Scientist: The target is a Toprim domain-containing protein from Aneurinibacillus, possibly just one domain of it: MGKVIIVEGKTDKKRLEKVIAEPVEIICTHGTLSTGKLEDIYHRTGDCDVYIFVDEDASGKKLRSQLKHEFPNAYHLYTRRSYTEIARTPYEYLMKILRDAHIEVNEAVIL

The starting binder is a nanobody: QVQLVESGGGLVQTGDSLRLSCAASGRTFSDYAMGWFRQAPGKERELVAAISFSGAYTYYADFAKGRFTISRDNAKNMLYLRMSSLKPEDTAVYYCAAFDPTGPMRDIDNALYWGQGTQVTVSS

Modelled complex:
């Protein structure tokens, strides 16, 4: 069915859009999750697989914990602590993360 | 910070083979895509070949395809360029480089660290 990835910001979204080779809706939280944002996400994620992919810093950990509570069946994607941010994660590593989650990837982006 | 030291250059004849090595210092070598560049007198520095941090993906300039092979050994922090069927046109200083891990691996503007270079001279 459909796929939705929840990320922190626009730079994360733009980086993932370069790597992903199938229709995936990418939703940016831009910090705090308002009630309206959560309702919008719930409506957009009906039968979709939900993936939580946030930075590996303090703010990302807090956001992941909140999203885990709100979407208990979501899949969780992680980058390495050494990269910290999705936007600073090598394309080759992003491709591995996404492929392991059964999301189609564009291998040409590494070049 | 990564320090890079090339070796293996020298004077060879047309048709010869040569293997260049690049020793990297630092525990983060496996986090970088790597490349070989060359610069002939009076010319711009140009990409020869590049290899992803895992070694799974390689890129070769057209002049290098079929003659040169890039490889890496992450356990030893080594990058290699095996050059065969050498021509006088291959005469240049060869540099190894480490690329910003967030960018593409063949763009000279994405190279963060450079070695000192090793001279390769191919006589006719």
């Amino acid at each position: 069915m459909g796929k939705v990835i929840i990320v922190e910001g626009k730079t994360d979204k733009k980086r993932l859009e370069k790597v992903i080779a199938e229709p995936v809706e990418i939703i940016c939280t831009h910090g705090t999750l308002s009630t309206g944002k959560l309702e919008d996400i719930y409506h957009r994620t009906g039968d979709c697989d939900v993936y939580i992919f946030v930075d590996e810093d303090a703010s990302g950990k807090k956001l992941r914990s909140q999203l885990k509570h709100e979407f208990p069946n979501a899949y969780h994607l992680y980058t390495r602590r050494s990269y910290t941010e999705i936007a600073r994660t090598p394309y080759e590593y992003l491709m591995k993360i996404l492929r392991d989650a059964h999301i189609e990837v564009n291998e040409a982006v590494i070049l | 910070q990564v320090q890079l030291v090339e070796s293996g250059g020298g004077l060879v004849q047309t048709g010869d083979s040569l293997r260049l090595s690049c020793a990297a210092s630092g525990r983060t070598f496996s986090d970088y895509a790597m490349g070989w560049f060359r610069q002939a007198p009076g010319k711009e520095r140009e990409l020869v070949a590049a290899i992803s941090f895992s070694g799974a993906y390689t890129y070769y300039a057209d002049f290098a395809k079929g003659r040169f092979t890039i490889s890496r050994d992450n356990a030893k922090n080594m990058l290699y360029l095996r050059m065969s069927s050498l021509k006088p046109e291959d005469t240049a200083v060869y540099y190894c480089a480490a690329f910003d891990p967030t960018g593409p691996m063949r763009d000279i503007d994405n190279a963060l660290y450079w070695g000192q270079g090793t001279q390769v001279t191919v006589s006719s």

Where do they meet?

Colleague: Around the target's R80 to L111, a stretch of loops and helices, with its helical R15 also taking part. The nanobody starts with CDR2 at the target's E92 and CDR3 at its R15, R88 and P90. Numbering is sequential along each chain and follows no antibody scheme. All the structures and binding effects here come from computation, with no measurement behind them. Each mutant is compared with the parent, the best design up to that point.

Scientist: Take F53M in the binder's CDR2. The phenylalanine rests against the target's P90 and E92, and its backbone hydrogen-bonds to E92. What does methionine do?

Colleague: The mutant ranks higher and becomes the parent. M53 keeps the backbone bond and the contact with P90. No new partner explains the gain, though a flexible, nonpolar chain may settle against the proline more easily than a rigid ring.

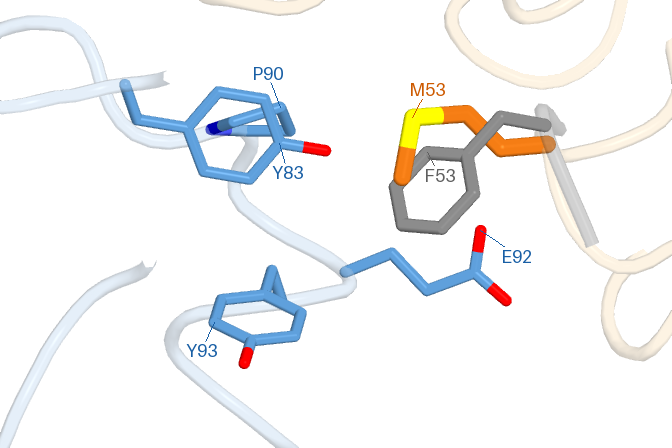
Binder edit F53M near the target's P90 and E92, with the old side chain gray, the new one orange and target residues blue. In every panel, a dashed line is a polar contact in that particular model; the discussion ignores those that don't recur across predictions.

Scientist: In CDR3, the binder's T102 lies against the target's R88 and hydrogen-bonds through its backbone to R15. How does T102G fare?

Colleague: It scores below the parent, so threonine stays. The mutant has no reliable placement on the target. Glycine removes the side chain that meets R88 and frees the backbone, which plausibly unsettles the loop.

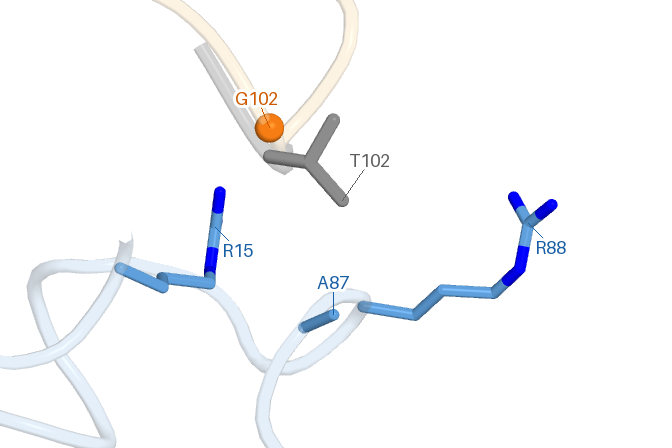
Binder edit T102G with the target's R15, A87 and R88.

Scientist: What about S54Y, F99I and P101E together? The binder's S54 hydrogen-bonds to the target's E92 through both side chain and backbone. Its F99 has no lasting target contact, and its P101 sits against the target's P90.

Colleague: The modelled interface improves, and all three edits are carried forward. Y54 keeps the backbone bond and lays its ring against the target's E92 and Y93. I99 still has no consistent partner. E101 touches the target's P90 and I110, makes a backbone-to-backbone hydrogen bond with Y91, and bonds to the backbone of E92. Elsewhere, the binder's D31 gains a hydrogen bond to the target's Y83, and the binder's A56 a backbone bond to E92.

Proline has no backbone NH to donate, so replacing it may permit the pairing with Y91, even at the price of a negative charge near E92. This mutant alone cannot assign the credit, though.

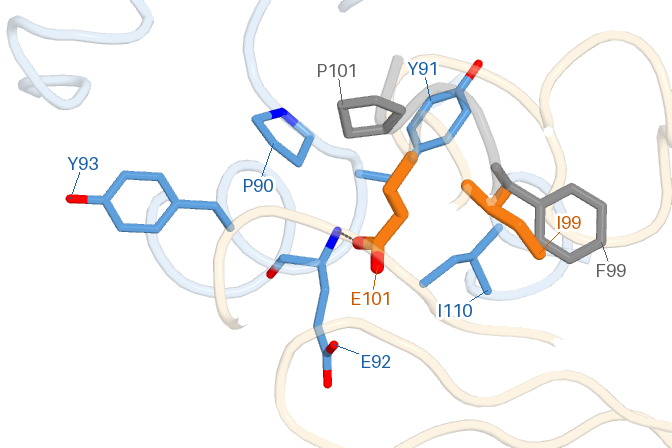
Binder edits P101E and F99I with the target's P90, Y91, E92 and I110.

Scientist: Back at the binder's T102, beside the target's R15 and R88, what comes of T102Y?

Colleague: That mutant ranks far lower and is dropped. Y102 keeps the backbone bond to R15 and the contact with R88, but the binder's D31 loses its hydrogen bond to the target's Y83. The ring might shift how the nanobody sits, although the contacts hardly explain so large a fall.

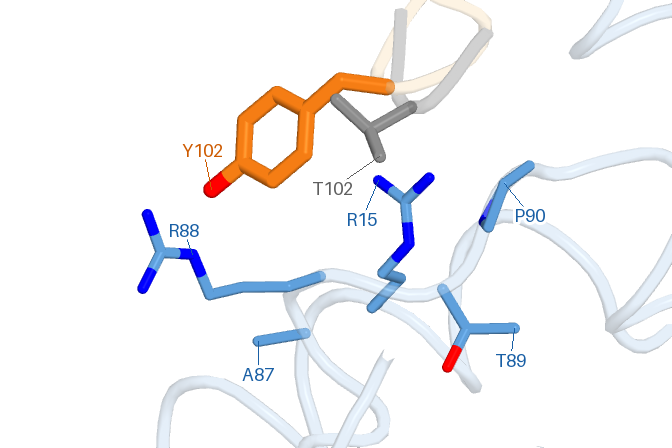
Binder edit T102Y with the target's R15, R88 and P90.

Scientist: Consider Y59W, G103D and P104R in the binder. Y59 in CDR2 grazes the target's L111. In CDR3, G103 brushes the target's Y91 and I110, and P104 brushes those along with V109 and L111.

Colleague: The combination is far inferior by the score, and the parent stands. No dependable arrangement of the complex emerges. Putting charges beside a largely nonpolar patch could be costly, as could losing a glycine and proline that may shape the loop. The bulkier tryptophan is a suspect too, and the three cannot be separated.

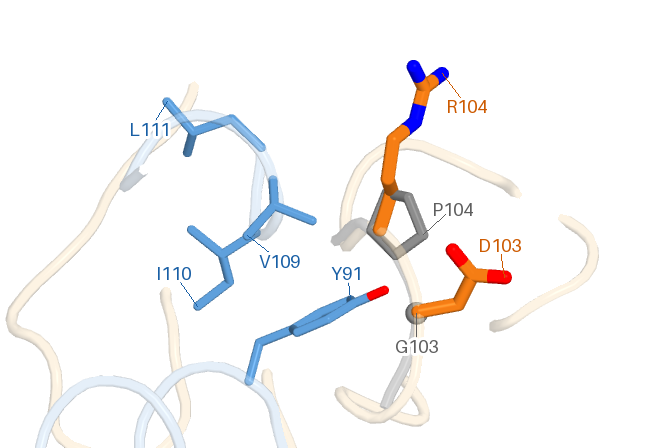
Binder edits P104R and G103D with the target's Y91, V109, I110 and L111.

Scientist: And Y57A, D100I and E101Q? In the parent, the binder's Y57 lies across the target's E92, M95, E107 and I110 and hydrogen-bonds to its R99. The binder's D100 forms a salt bridge with the target's R88, and its E101 bonds to the target backbone at Y91 and E92.

Colleague: The modelled interface deteriorates, so none is kept. A57 only skims the target's I110 and L111, and I100 has no stable partner. Q101 retains the glutamate's contacts, sheds the charge repulsion, and adds hydrogen bonds with the target's E92 and R15. The binder's P104 also settles against L111.

However, the binder's Y54 leaves the target's Y93, while its A56 and T102 lose their backbone bonds to E92 and R15. Losing the ring and the salt bridge probably outweighs anything glutamine offers, but E101Q alone remains untested.

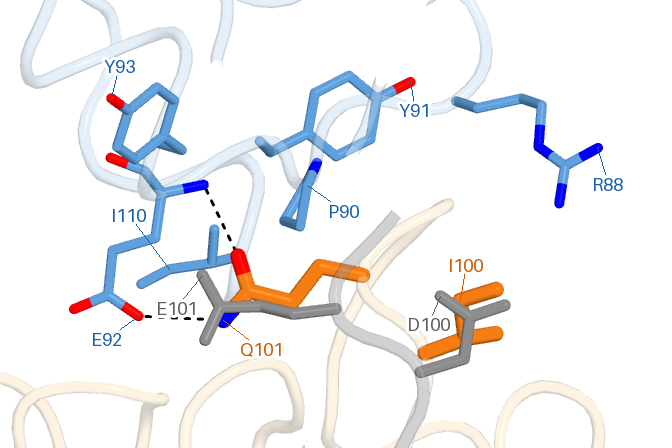
Binder edits E101Q and D100I with the target's R88, P90, Y91 and E92.

Scientist: What of T102Q, which puts a longer polar side chain where the binder's threonine meets the target's R15 and R88?

Colleague: It scores far below the parent and is discarded. The prediction finds no convincing way to seat it. Since glycine and tyrosine also lose here, I infer that the position suits threonine's compact, branched shape, and that polarity is not enough.

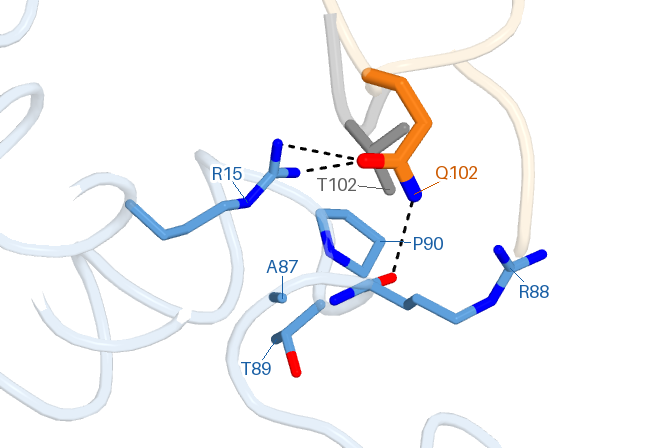
Binder edit T102Q with the target's R15, A87 and R88.

Scientist: Now D31L, E101R and T102R. The binder's D31, in CDR1, has a salt bridge to the target's R80 and both touches and hydrogen-bonds to its Y83. The binder's E101 holds the target backbone at Y91 and E92, and its T102 meets R15 and R88.

Colleague: This mutant ranks far lower, leaving the parent in place. Its position on the target is too uncertain to read contacts from. Leucine cannot form the salt bridge, and the new arginines would bring positive charge near the target's R15 and R88. Either could hurt, and so could simply losing the threonine.

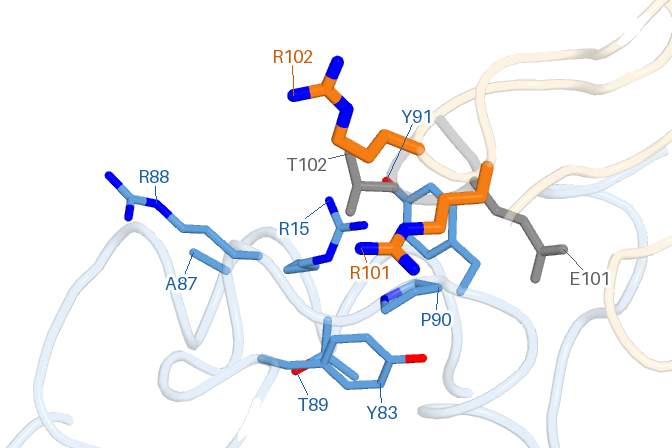
Binder edits E101R and T102R with the target's R15, R88, P90 and Y91.

Scientist: The binder's Y54 rests against the target's E92 and Y93, with a backbone bond to E92. What happens with Y54V?

Colleague: The modelled interface deteriorates sharply, and tyrosine is retained. V54 keeps both interactions with E92 but no longer reaches Y93. The binder's D31 also loses its salt bridge to the target's R80 and its hydrogen bond to Y83, and the binder's M53 loses side-chain contact with E92. That suggests the ring helps hold neighboring parts of the binder against the target.

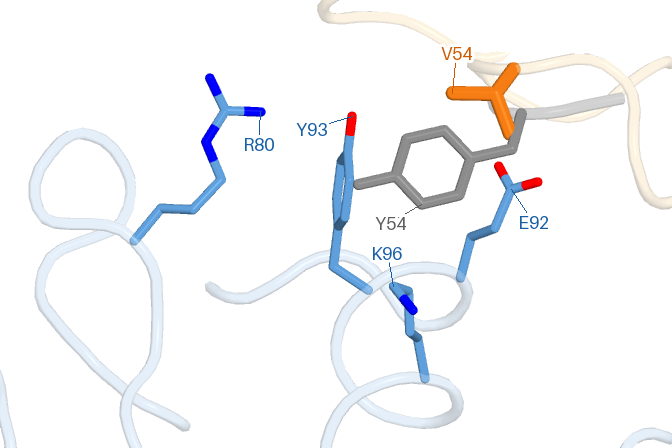
Binder edit Y54V with the target's R80, E92 and Y93.

Scientist: How about Y57W, Y59V and R106Y? The binder's Y57 covers the target's E92, M95, E107 and I110 and bonds to its R99. The binder's Y59 lightly touches the target's L111, while its R106, in CDR3, lies against L111 and pairs with it backbone to backbone.

Colleague: By the score it is far inferior, and the edits are set aside. No trustworthy binding geometry appears. Tryptophan is wider than tyrosine and lacks its hydroxyl, so it may fit that surface poorly, but the other two edits could equally be responsible.

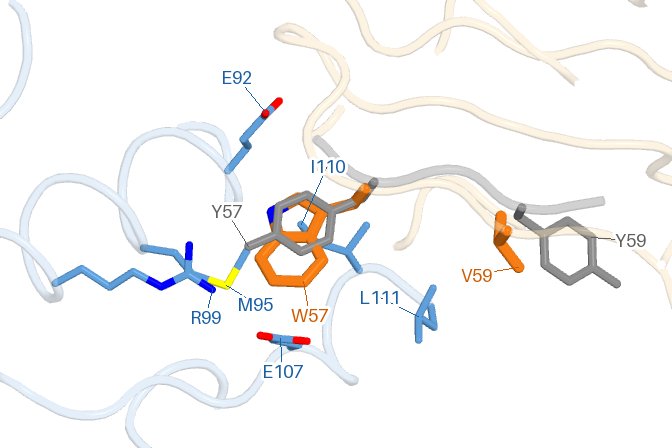
Binder edits Y57W and Y59V with the target's E92, M95, R99, I110 and L111.

Scientist: The binder's S52, in CDR2, hydrogen-bonds to the target's E92. S52T keeps a hydroxyl and adds a methyl group. What is the result?

Colleague: It ranks far lower, so serine stays. The mutant lacks a well-defined position on the target. Several binder residues cluster around E92, and there may be no room for anything larger than serine.

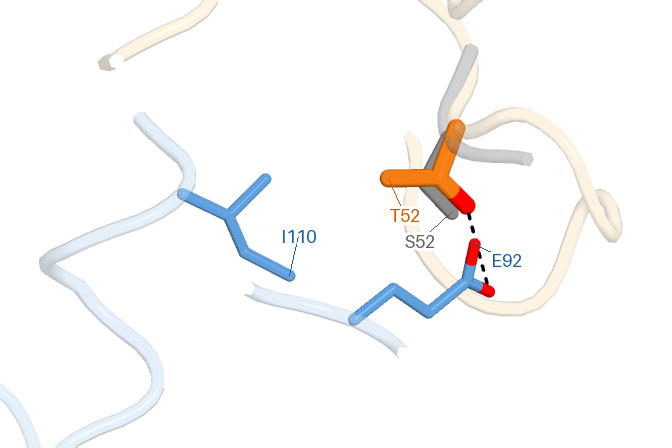
Binder edit S52T with the target's E92 and I110.

Scientist: In CDR3, the binder's M105 lies against the target's I110, and their backbones hydrogen-bond. What does M105I do?

Colleague: It scores above the parent and takes its place. I105 preserves both interactions and also contacts the target's L111. A branched, nonpolar side chain seems to suit these aliphatic neighbors, and isoleucine's preference for an extended backbone may support the pairing.

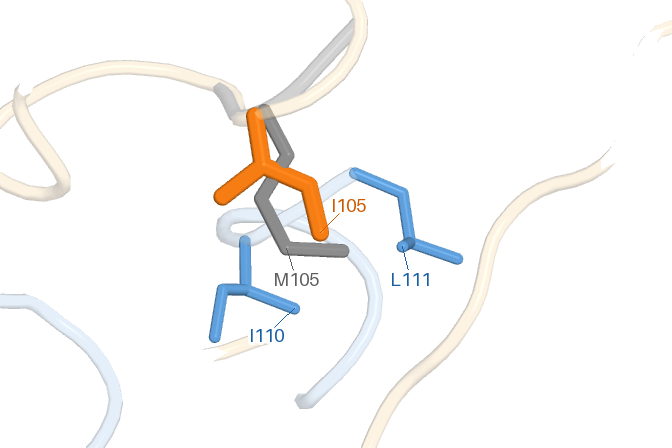
Binder edit M105I with the target's I110 and L111.

Scientist: And T58R in CDR2, where the binder's threonine makes only glancing contact with the target's L111?

Colleague: The mutant is inferior by the score and is not kept. R58 likewise just grazes L111, so the contacts do not account for the decline.

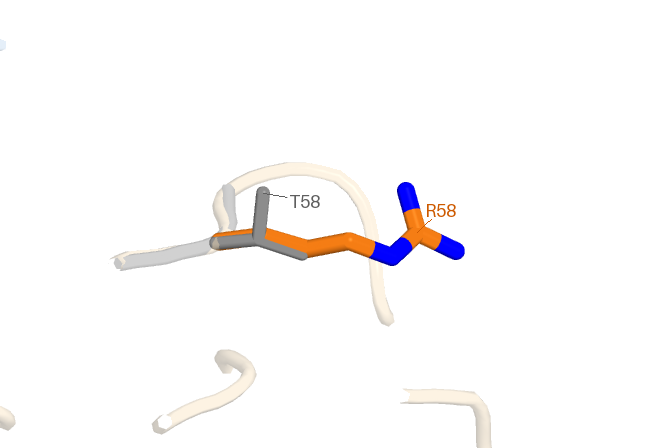
Binder edit T58R, with no target residue near enough to be drawn.

Scientist: Take Y57G by itself. The binder's tyrosine still spans the target's E92, M95, E107 and I110, with its hydrogen bond to R99.

Colleague: That ranks far lower, and the parent is unchanged. G57 has only a faint contact with the target's L111. This isolates the position and suggests that the ring and hydroxyl matter, consistent with the losing alanine and tryptophan combinations. Glycine's added flexibility may contribute too.

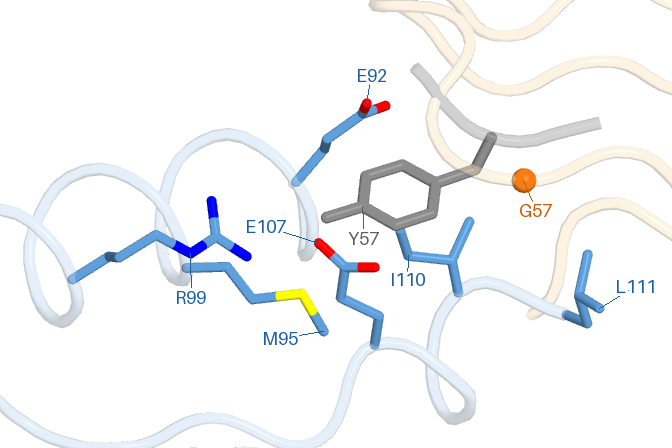
Binder edit Y57G with the target's E92, M95, R99, E107 and I110.

Scientist: What does Y54V do in the parent that carries I105? The binder's tyrosine again touches the target's E92 and Y93 and bonds to E92 through its backbone.

Colleague: It scores below this parent too, though less steeply, and is dropped. Valine keeps the E92 interactions and misses Y93, this time without the losses elsewhere. Contact with Y93 is the loss common to both cases, and so the likelier reason tyrosine is favored.

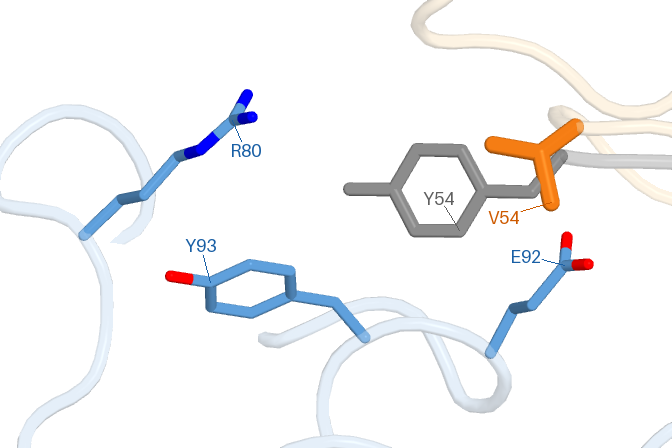
Binder edit Y54V with the target's R80, E92 and Y93.

Scientist: What about S52R, which replaces the binder serine that hydrogen-bonds to the target's E92 with a positively charged residue?

Colleague: The modelled interface deteriorates greatly, so serine remains. No credible docked arrangement results. Arginine could in principle pair with glutamate, but taken with the threonine mutant, this suggests that limited space matters more here than complementary charge.

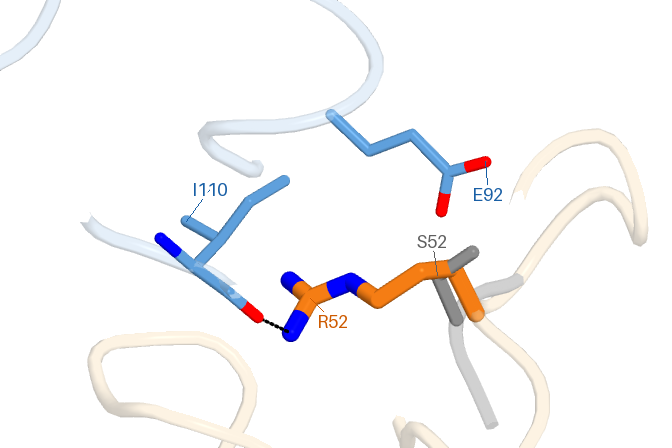
Binder edit S52R with the target's E92 and I110.

Scientist: Which design comes out best overall?

Colleague: The one carrying F53M, S54Y, F99I, P101E and M105I. It ranks far higher than the start, with moderate confidence in its predicted interface, and whether it really binds is unknown. Its sequence is: QVQLVESGGGLVQTGDSLRLSCAASGRTFSDYAMGWFRQAPGKERELVAAISMYGAYTYYADFAKGRFTISRDNAKNMLYLRMSSLKPEDTAVYYCAAIDETGPIRDIDNALYWGQGTQVTVSS

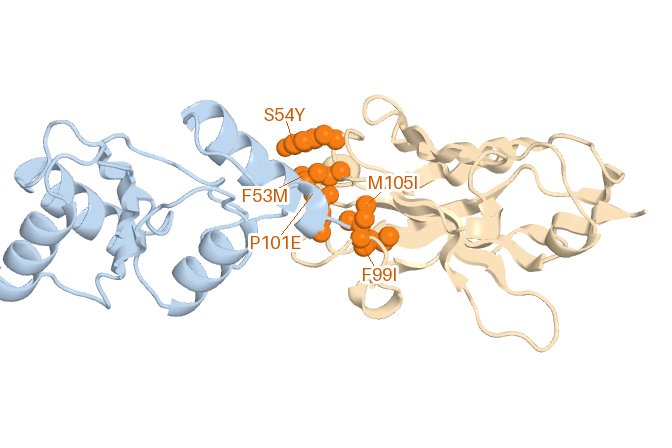
The whole final complex, with the target pale blue, the binder pale orange and side chains that differ from the start as orange spheres.

Scientist: So what does this target want from a binder?

Colleague: The predictions favor a CDR2 that surrounds the target's E92, with a small serine at binder position 52 and backbone hydrogen bonds from 53, 54 and 56. They favor methionine over phenylalanine at 53, against the target's P90. They also favor tyrosines at 54, reaching the target's Y93, and at 57, covering its M95 and I110 and bonding to its R99.

In CDR3, the favored design pairs its backbone with the target's Y91, I110 and L111 through binder residues 101, 105 and 106. It has a compact threonine at 102 and a branched, nonpolar isoleucine at 105. In CDR1, its D31 meets the target's R80 and Y83. That aspartate, like the glutamate at 101, is never varied alone, so the case for those charges is weaker.

The predictions argue against enlarging the binder's S52, replacing its T102, shrinking the tyrosines at 54 and 57, or putting arginine at 58. More tentatively, they discourage adding positive charge near the target's arginines, or any charge beside its nonpolar V109 to L111 patch.